Side-chain substitutions in a minibinder against a PRTase-CE domain-containing protein

The site on this PRTase-CE domain-containing protein from Pseudomonadota posed a mixed chemical problem. Leucine, isoleucine and tryptophan side chains lay among lysines and polar groups, so a binder had to cover nonpolar surface without stripping those groups of hydrogen-bond partners. All structures and binding effects described here, however plausible, were computed rather than measured.

Target sequence: MRTVQLWPKSGVFSPEEWLSNFCEKDLCFAVRLLEGFTFYSTELVESMFKSSFLNLSQQTIKNKDNLKIAIRSWGYFIDNIIVVRVTGERPNDTDSGYAFSRMARNILNIPQERILSPESALDYIARGNTCDVVFVDDFVGSGQQFVTLWDRVYKILGNETSFFNISCLRTDINFYYCPVICTEYGMNTIYSKCRNIKISTAHIFGEQQSLLSANSSIWRDDMRTSGPEFLERVSIAAGIPDKDGDFGCWRGFHKLGLALAFEHGYPDATVPLFYHSSKAWKPLIKGGAL

Starting design, a 79-residue minibinder: GSRAEDRRFEQRFAFQAELPGRHFDAQYGGRPMTREDAEVLEEELARKYRAFRAQASPRSRRTLRRLYRAQARALRARL

The two are predicted to dock like this:
């Protein structure tokens, strides 16, 4: 290989091993997949999260003709928010949950006491505290995890409540969601089911980022038909089934067909060809699922 | 604290010190910064610096000051 790769040299990422899975006539497609694959180091995720959070200023500060007023308004916003982790509340949370919480604290410089679980956030609001809510996350695929969080009912101070209920009853509370990356599919799902949420993200993955889309930017023009056909053929041969978009489908969860992973894990929307491991198949990504 | 904790604290300030200029760019699309803009941003930077310095370990104080001065110079250079 005469070309130096631009991706970080991590023990998680093994491009030469992965390329060895393919026969010679398939190498042009496999190389194109690898060139279209995006690996997000921890440092890149931190930078992208900074952008997603700073983009909130466009949604949170109005009538900003005066910079001094804008800076003061942003300061009040930061001092008045609680940050809610979309993941990391469960007993069996992975190391990625702790790393993301540490990153969010470092980026936001918010006291640990205001970085809360969903249940603790609802308790904080129910006790009469004035705040806005910022949900933080690395990736939104289908959007269902957030919808589930939004609808989940807790018993707080003797009353049943949820973020859905609070968003309907407390028009004084603004709700923001800052995933690092969000799919168009997931964004549309969230907006349709979670009223009054305002999403700020560093990158939106649309059909151009899908390996399965006719408008994919990953396949060359001469590969528009043969690229997806190659992907299906080699996935099936490697033992990765078609599940019509269910978990583990060769097309990725919800047929999202994505080509990405984070240093701390890969989303279920990523096509399994990149992370599949068997005696007959060497993975590109050796990390765990998100 | 440990040296690793000092480095994380210093990195947190480094990001907070960049925020005034980045906030200006995000809000105003990169229009030319005026002297009045720079004064507002330097005041905010100084406020952040004082807050961090008050919590800093002795080992971190010189680094914080260096980071603060670098960002103050970067703001003035945009005039």
């Amino acid at each position: 290989m005469r070309t130096v790769q631009l991706w970080p040299k991590s023990g998680v990422f093994s491009p030469e091993e992965w390329l060895s899975n393919f026969c010679e006539k398939d190498l042009c497609f496999a190389v194109r997949l690898l060139e279209g694959f995006t690996f997000y180091s921890t440092e890149l995720v931190e930078s992208m999260f900074k952008s997603s959070f700073l983009n909130l200023s466009q949604q949170t500060i109005k009538n900003k003709d005066n910079l001094k007023i804008a800076i003061r308004s942003w300061g009040y916003f930061i001092d008045n928010i609680i940050v809610v982790r979309v993941t990391g509340e469960r007993p069996n949370d992975t190391d990625s949950g702790y790393a993301f919480s540490r990153m969010a604290r470092n980026i936001l410089n918010i006291p640990q006491e205001r970085i809360l679980s969903p249940e603790s956030a609802l308790d904080y609001i129910a006790r009469g505290n004035t705040c806005d809510v910022v949900f933080v996350d690395d990736f939104v695929g289908s959007g269902q995890q957030f919808v589930t969080l939004w609808d989940r009912v807790y018993k707080i101070l003797g009353n049943e409540t949820s973020f859905f209920n609070i968003s309907c009853l407390r028009t004084d509370i603004n709700f923001y969601y800052c995933p690092v990356i969000c799919t168009e599919y997931g964004m549309n799902t969230i907006y349709s089911k979670c009223r009054n949420i305002k999403i700020s993200t560093a990158h939106i993955f649309g059909e151009q980022q899908s390996l399965l889309s006719a408008n994919s930017s990953i396949w060359r023009d001469d590969m528009r038909t043969s690229g997806p056909e190659f992907l299906e053929r080699v996935s099936i041969a490697a033992g990765i089934p078609d599940k019509d978009g269910d978990f583990g489908c060769w097309r990725g969860f919800h047929k999202l067909g994505l080509a990405l992973a984070f240093e701390h894990g890969y989303p279920d929307a990523t096509v399994p060809l990149f992370y599949h491991s068997s005696k007959a198949w060497k993975p590109l990504i050796k990390g765990g699922a998100l | 604290g440990s040296r690793a904790e000092d480095r994380r604290f210093e990195q947190r300030f480094a990001f907070q010190a960049e925020l005034p200029g980045r906030h200006f760019d995000a809000q105003y699309g990169g229009r030319p910064m005026t002297r009045e803009d720079a004064e507002v941003l330097e005041e905010e930077l100084a406020r952040k610096y004082r807050a961090f310095r008050a919590q800093a370990s002795p080992r971190s104080r010189r680094t914080l000051r260096r980071l603060y001065r670098a960002q103050a110079r970067a703001l003035r250079a945009r005039l």

Each variant was compared with its parent, the best design at that point. All substitutions were in the binder, which met the target through helices 1 and 2.

H23T replaced a helix 1 histidine that rested against target I61, A70, I71 and W74. Introduced into this binder, it was predicted to be neutral for binding and was not kept. Threonine reached only I71 and W74, suggesting that the histidine gained little from its additional contacts.

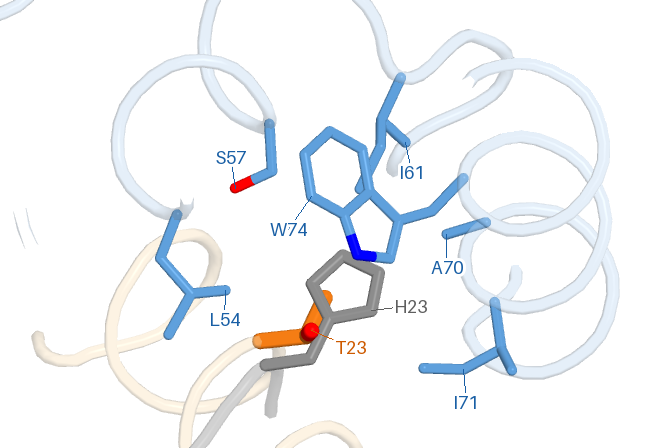
H23T beside target I61, A70, I71 and W74, with the old side chain gray, the new one orange and target residues blue. Throughout, dashed lines are the polar contacts of just the one model drawn; a bond that most other predictions lack is treated as absent in the text.

D37S, V40W and L41N changed helix 2 residues that all touched target L67, with binder V40 also meeting target K68. The variant was modelled as a looser binder than the parent and was set aside. Its placement on the target was uncertain. Crowding by tryptophan or loss of nonpolar cover on L67 may have contributed.

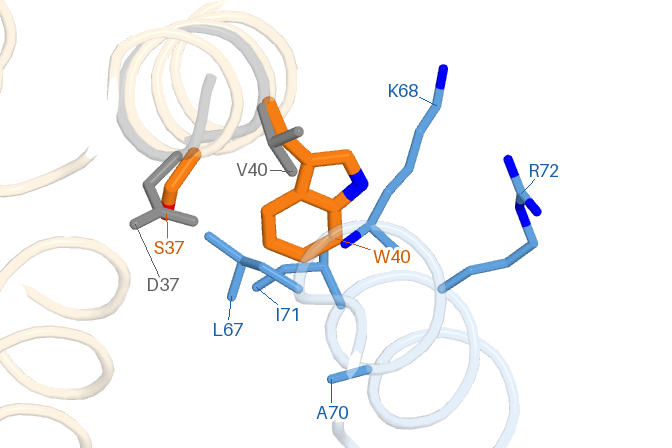
V40W and D37S, laid onto the earlier design's pose, near target L67, K68 and I71.

F15Y added a hydroxyl to a helix 1 ring lying against target K50 and I107, while E44M replaced a helix 2 glutamate touching target I71. The computed verdict was reduced binding, and the parent stood. No reliable bound structure emerged to show which substitution was responsible.

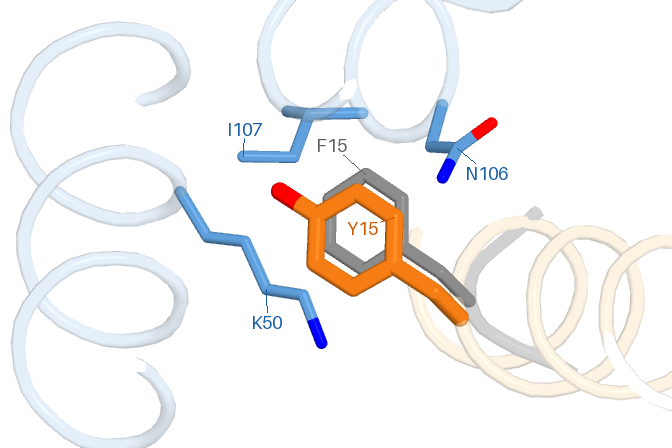
F15Y, laid onto the earlier design's pose, near target K50, N106 and I107.

Y28V removed a helix 1 tyrosine that contacted target K64 and L67 and hydrogen-bonded to the K64 backbone. After this substitution, predicted affinity was lower, so the tyrosine stayed. The variant could not be placed with confidence, but a short valine would probably lose both the ring's reach and its hydrogen bond.

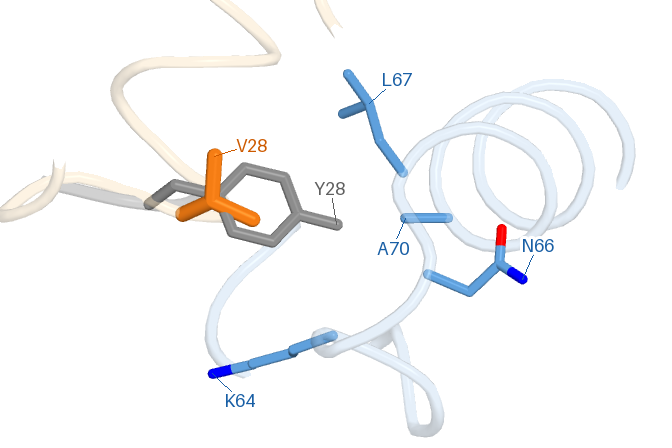
Y28V beside target K64, N66, L67 and A70.

F15Y was next paired with D37I, altering the ring beside target K50 and I107 and the aspartate beside target L67. With these substitutions, the complex was expected to form less readily, and neither was kept. The binding geometry was again unresolved. The recurrence of F15Y cast suspicion on its hydroxyl, although it was never tested alone.

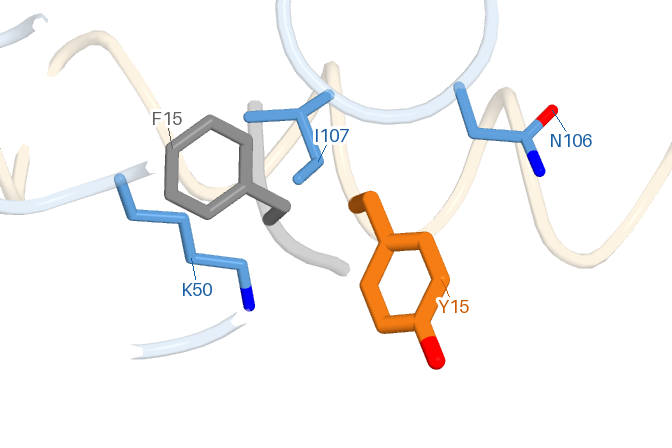
F15Y beside target K50, N106 and I107.

R22S, A26S and V40A came together. On helix 1, binder R22 touched target L54 near the like-charged K50, and the binder A26 backbone bonded to target Q58; binder V40 met target L67 and K68. The set was neutral for predicted binding and was not carried forward. Binder S22 hydrogen-bonded to target K50, binder S26 added bonds to target N55 and the L54 backbone, and alanine kept the valine's partners. Losses elsewhere, including the contact of binder H23 with target I71, may have offset these gains.

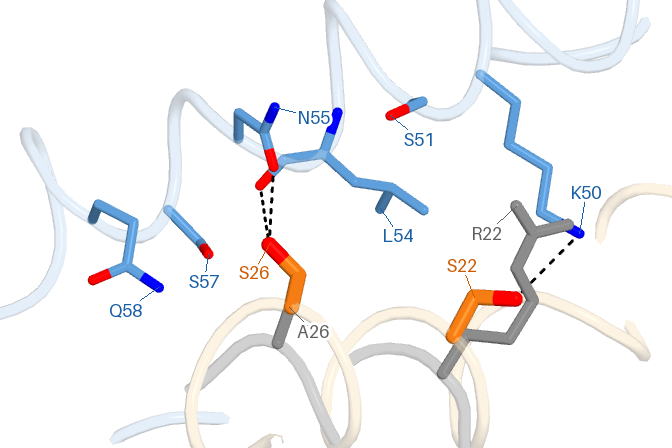
A26S and R22S beside target K50, L54, N55 and Q58.

H23F exchanged the histidine facing target I61, A70, I71 and W74 for phenylalanine. This variant was modelled as far tighter than the parent and replaced it. The new ring kept those contacts and added target S57 and L67. A large nonpolar ring probably filled this hydrophobic pocket better than either polar histidine or small threonine.

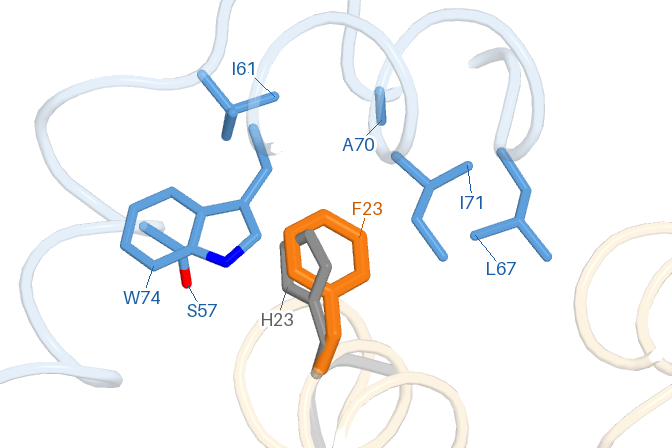
H23F among target S57, I61, L67, A70, I71 and W74.

R12Q replaced a helix 1 arginine that hydrogen-bonded to target N106, touched N109 and lay near the positive R105. Alongside it, E43Y replaced a helix 2 glutamate salt-bridged to target K68. The verdict was reduced predicted binding, and both were dropped. Glutamine bonded to the N106 backbone but no longer reached N109, and tyrosine made no lasting contact. Losing the salt bridge plausibly outweighed any relief of repulsion, though the effects were not separated.

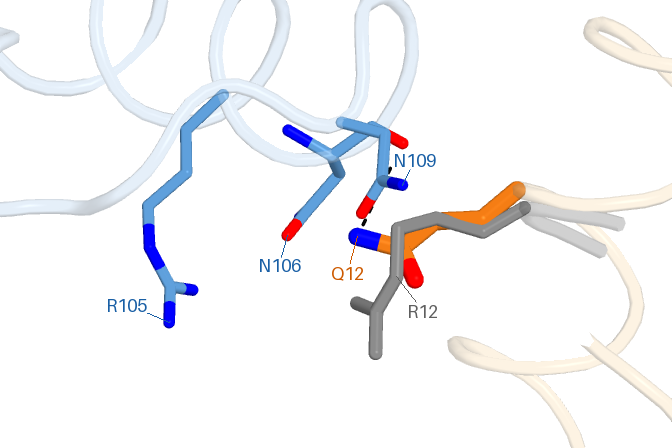
R12Q beside target R105, N106 and N109.

L41F and F52H altered helix 2 residues that touched target L67 and N109, respectively. After the pair, computed affinity was far lower, and the parent was retained. Without a dependable model of the complex, crowding at L67 and disturbed packing around binder position 52 remained conjectures.

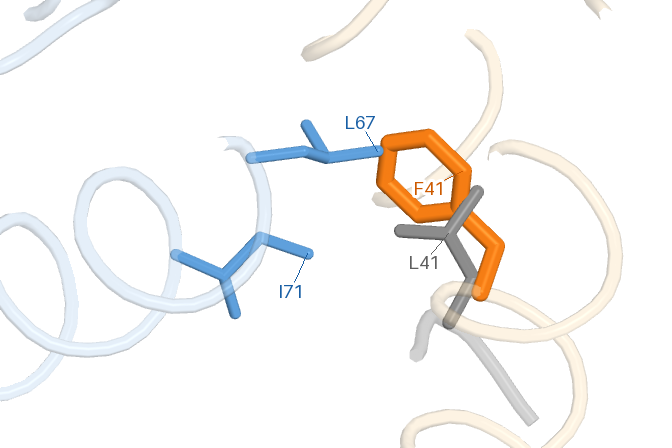
L41F beside target L67 and I71.

Y28F removed only the hydroxyl from the tyrosine that bonded to the target K64 backbone. Upon this substitution, the complex was predicted to form less readily, so the tyrosine again stayed. Phenylalanine still lay against target K64 and L67 and also reached A70, but the hydrogen bond was gone. Together with Y28V, this suggested that the bond mattered beyond packing alone.

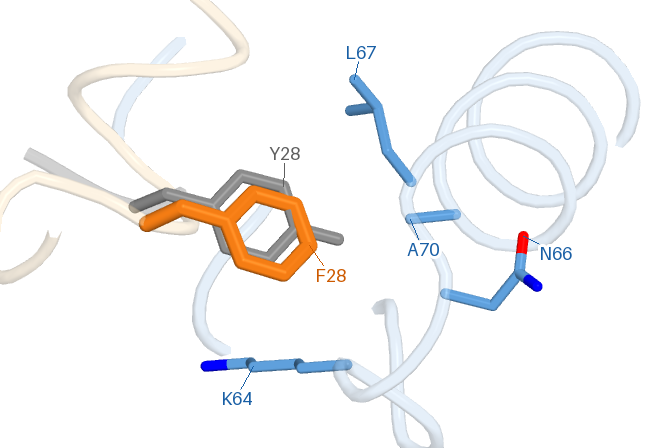
Y28F beside target K64, N66, L67 and A70.

F15D replaced the ring against target K50 and I107, and Q27S shortened a helix 1 glutamine that bonded to target S57 and touched I61 and K64. Introduced together, they improved predicted binding, and the variant became the parent. Binder D15 and E18 both formed salt bridges with target K50. Binder S27 kept a bond to S57, while its backbone bonded to target Q58 and K64. Charge pairing with the lysine was a likely contributor, although neither substitution was isolated.

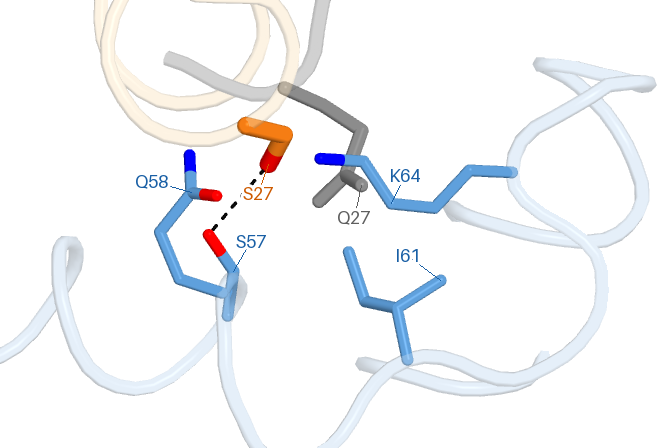
Q27S beside target S57, Q58, I61 and K64.

D15N, S27L and A38L changed the aspartate paired with target K50, the serine bonded to target S57 and a helix 2 alanine with no persistent target contact. The variant was modelled as tighter than the parent, and all three were carried forward. Asparagine hydrogen-bonded to target K50 and the N106 backbone, binder L27 lay against target S57, I61 and K64, and binder L38 remained off the interface. Added nonpolar packing and the new backbone bond may have more than repaid the lost salt bridge, but no single substitution could be credited.

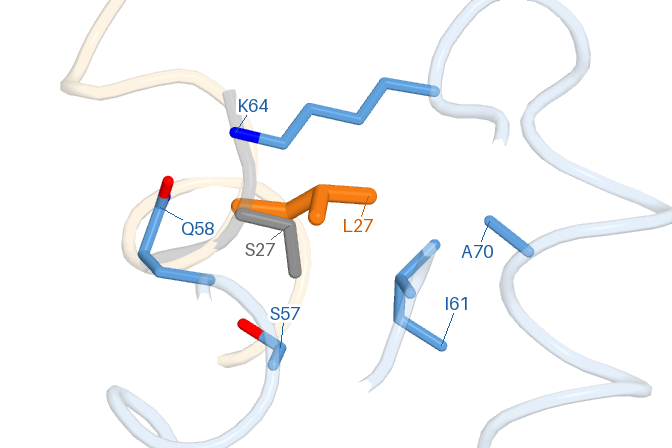
S27L beside target S57, Q58, I61 and K64.

R22L replaced an arginine that now hydrogen-bonded to target S47 and S51 while remaining close to K50. The computed verdict was essentially unchanged binding, and the arginine was kept. Leucine touched only target L54. Lost hydrogen bonds may have been balanced by nonpolar contact and reduced repulsion, consistent with the neutral variant containing R22S.

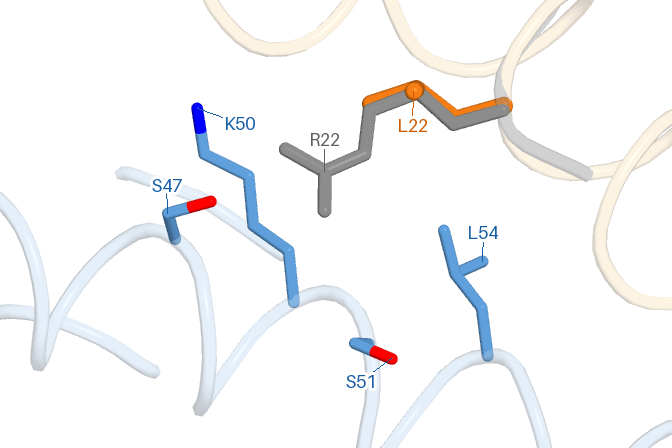
R22L beside target S47, K50, S51 and L54.

F23D replaced the ring then nestled among target L54, S57, A70, I71 and W74, and E44D shortened the glutamate touching I71. After these substitutions, predicted affinity was far lower, and both were rejected. No trustworthy bound arrangement was obtained. Placing a carboxylate in the hydrophobic pocket was the likeliest cause, though E44D may have contributed.

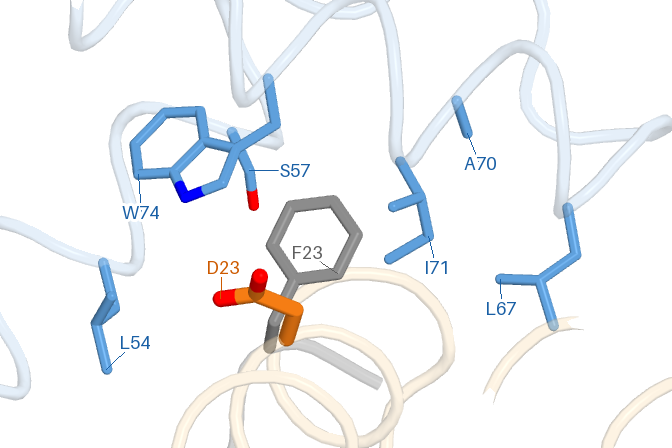
F23D among target L54, S57, A70, I71 and W74.

The best design overall carried F15N, H23F, Q27L and A38L relative to the start. It was predicted to bind far better than the starting design, through a confidently modelled interface.

Final sequence: GSRAEDRRFEQRFANQAELPGRFFDALYGGRPMTREDLEVLEEELARKYRAFRAQASPRSRRTLRRLYRAQARALRARL

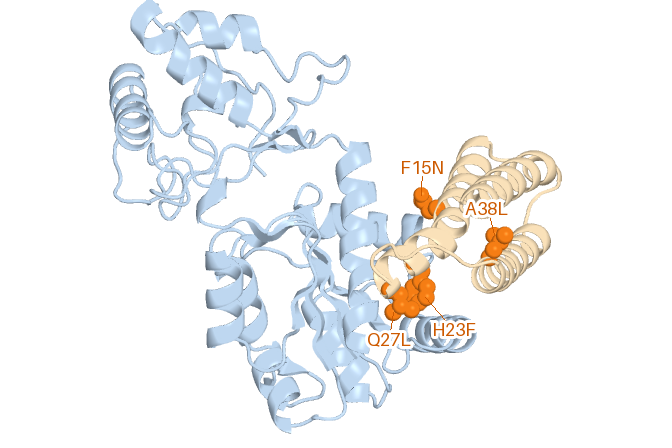
The whole final complex, with the target pale blue, the binder pale orange and side chains differing from the start as orange spheres.

The predictions favored an interface carried by binder helix 1, with phenylalanine at position 23 in the pocket lined by target A70, I71 and W74, and tyrosine at position 28 bonding to the target K64 backbone. Single substitutions supported both choices. Combined substitutions favored a small polar residue, asparagine or aspartate, at binder position 15 facing target K50, and leucine at position 27 against target I61 and K64. Binder position 22 was tolerant. The predictions argued against small or polar side chains in place of binder F23 and against losing the hydroxyl of binder Y28. Less directly, they disfavored tyrosine at position 15, removing the salt bridge to target K68, and extensive remodelling of the helix 2 residues covering target L67 and I71.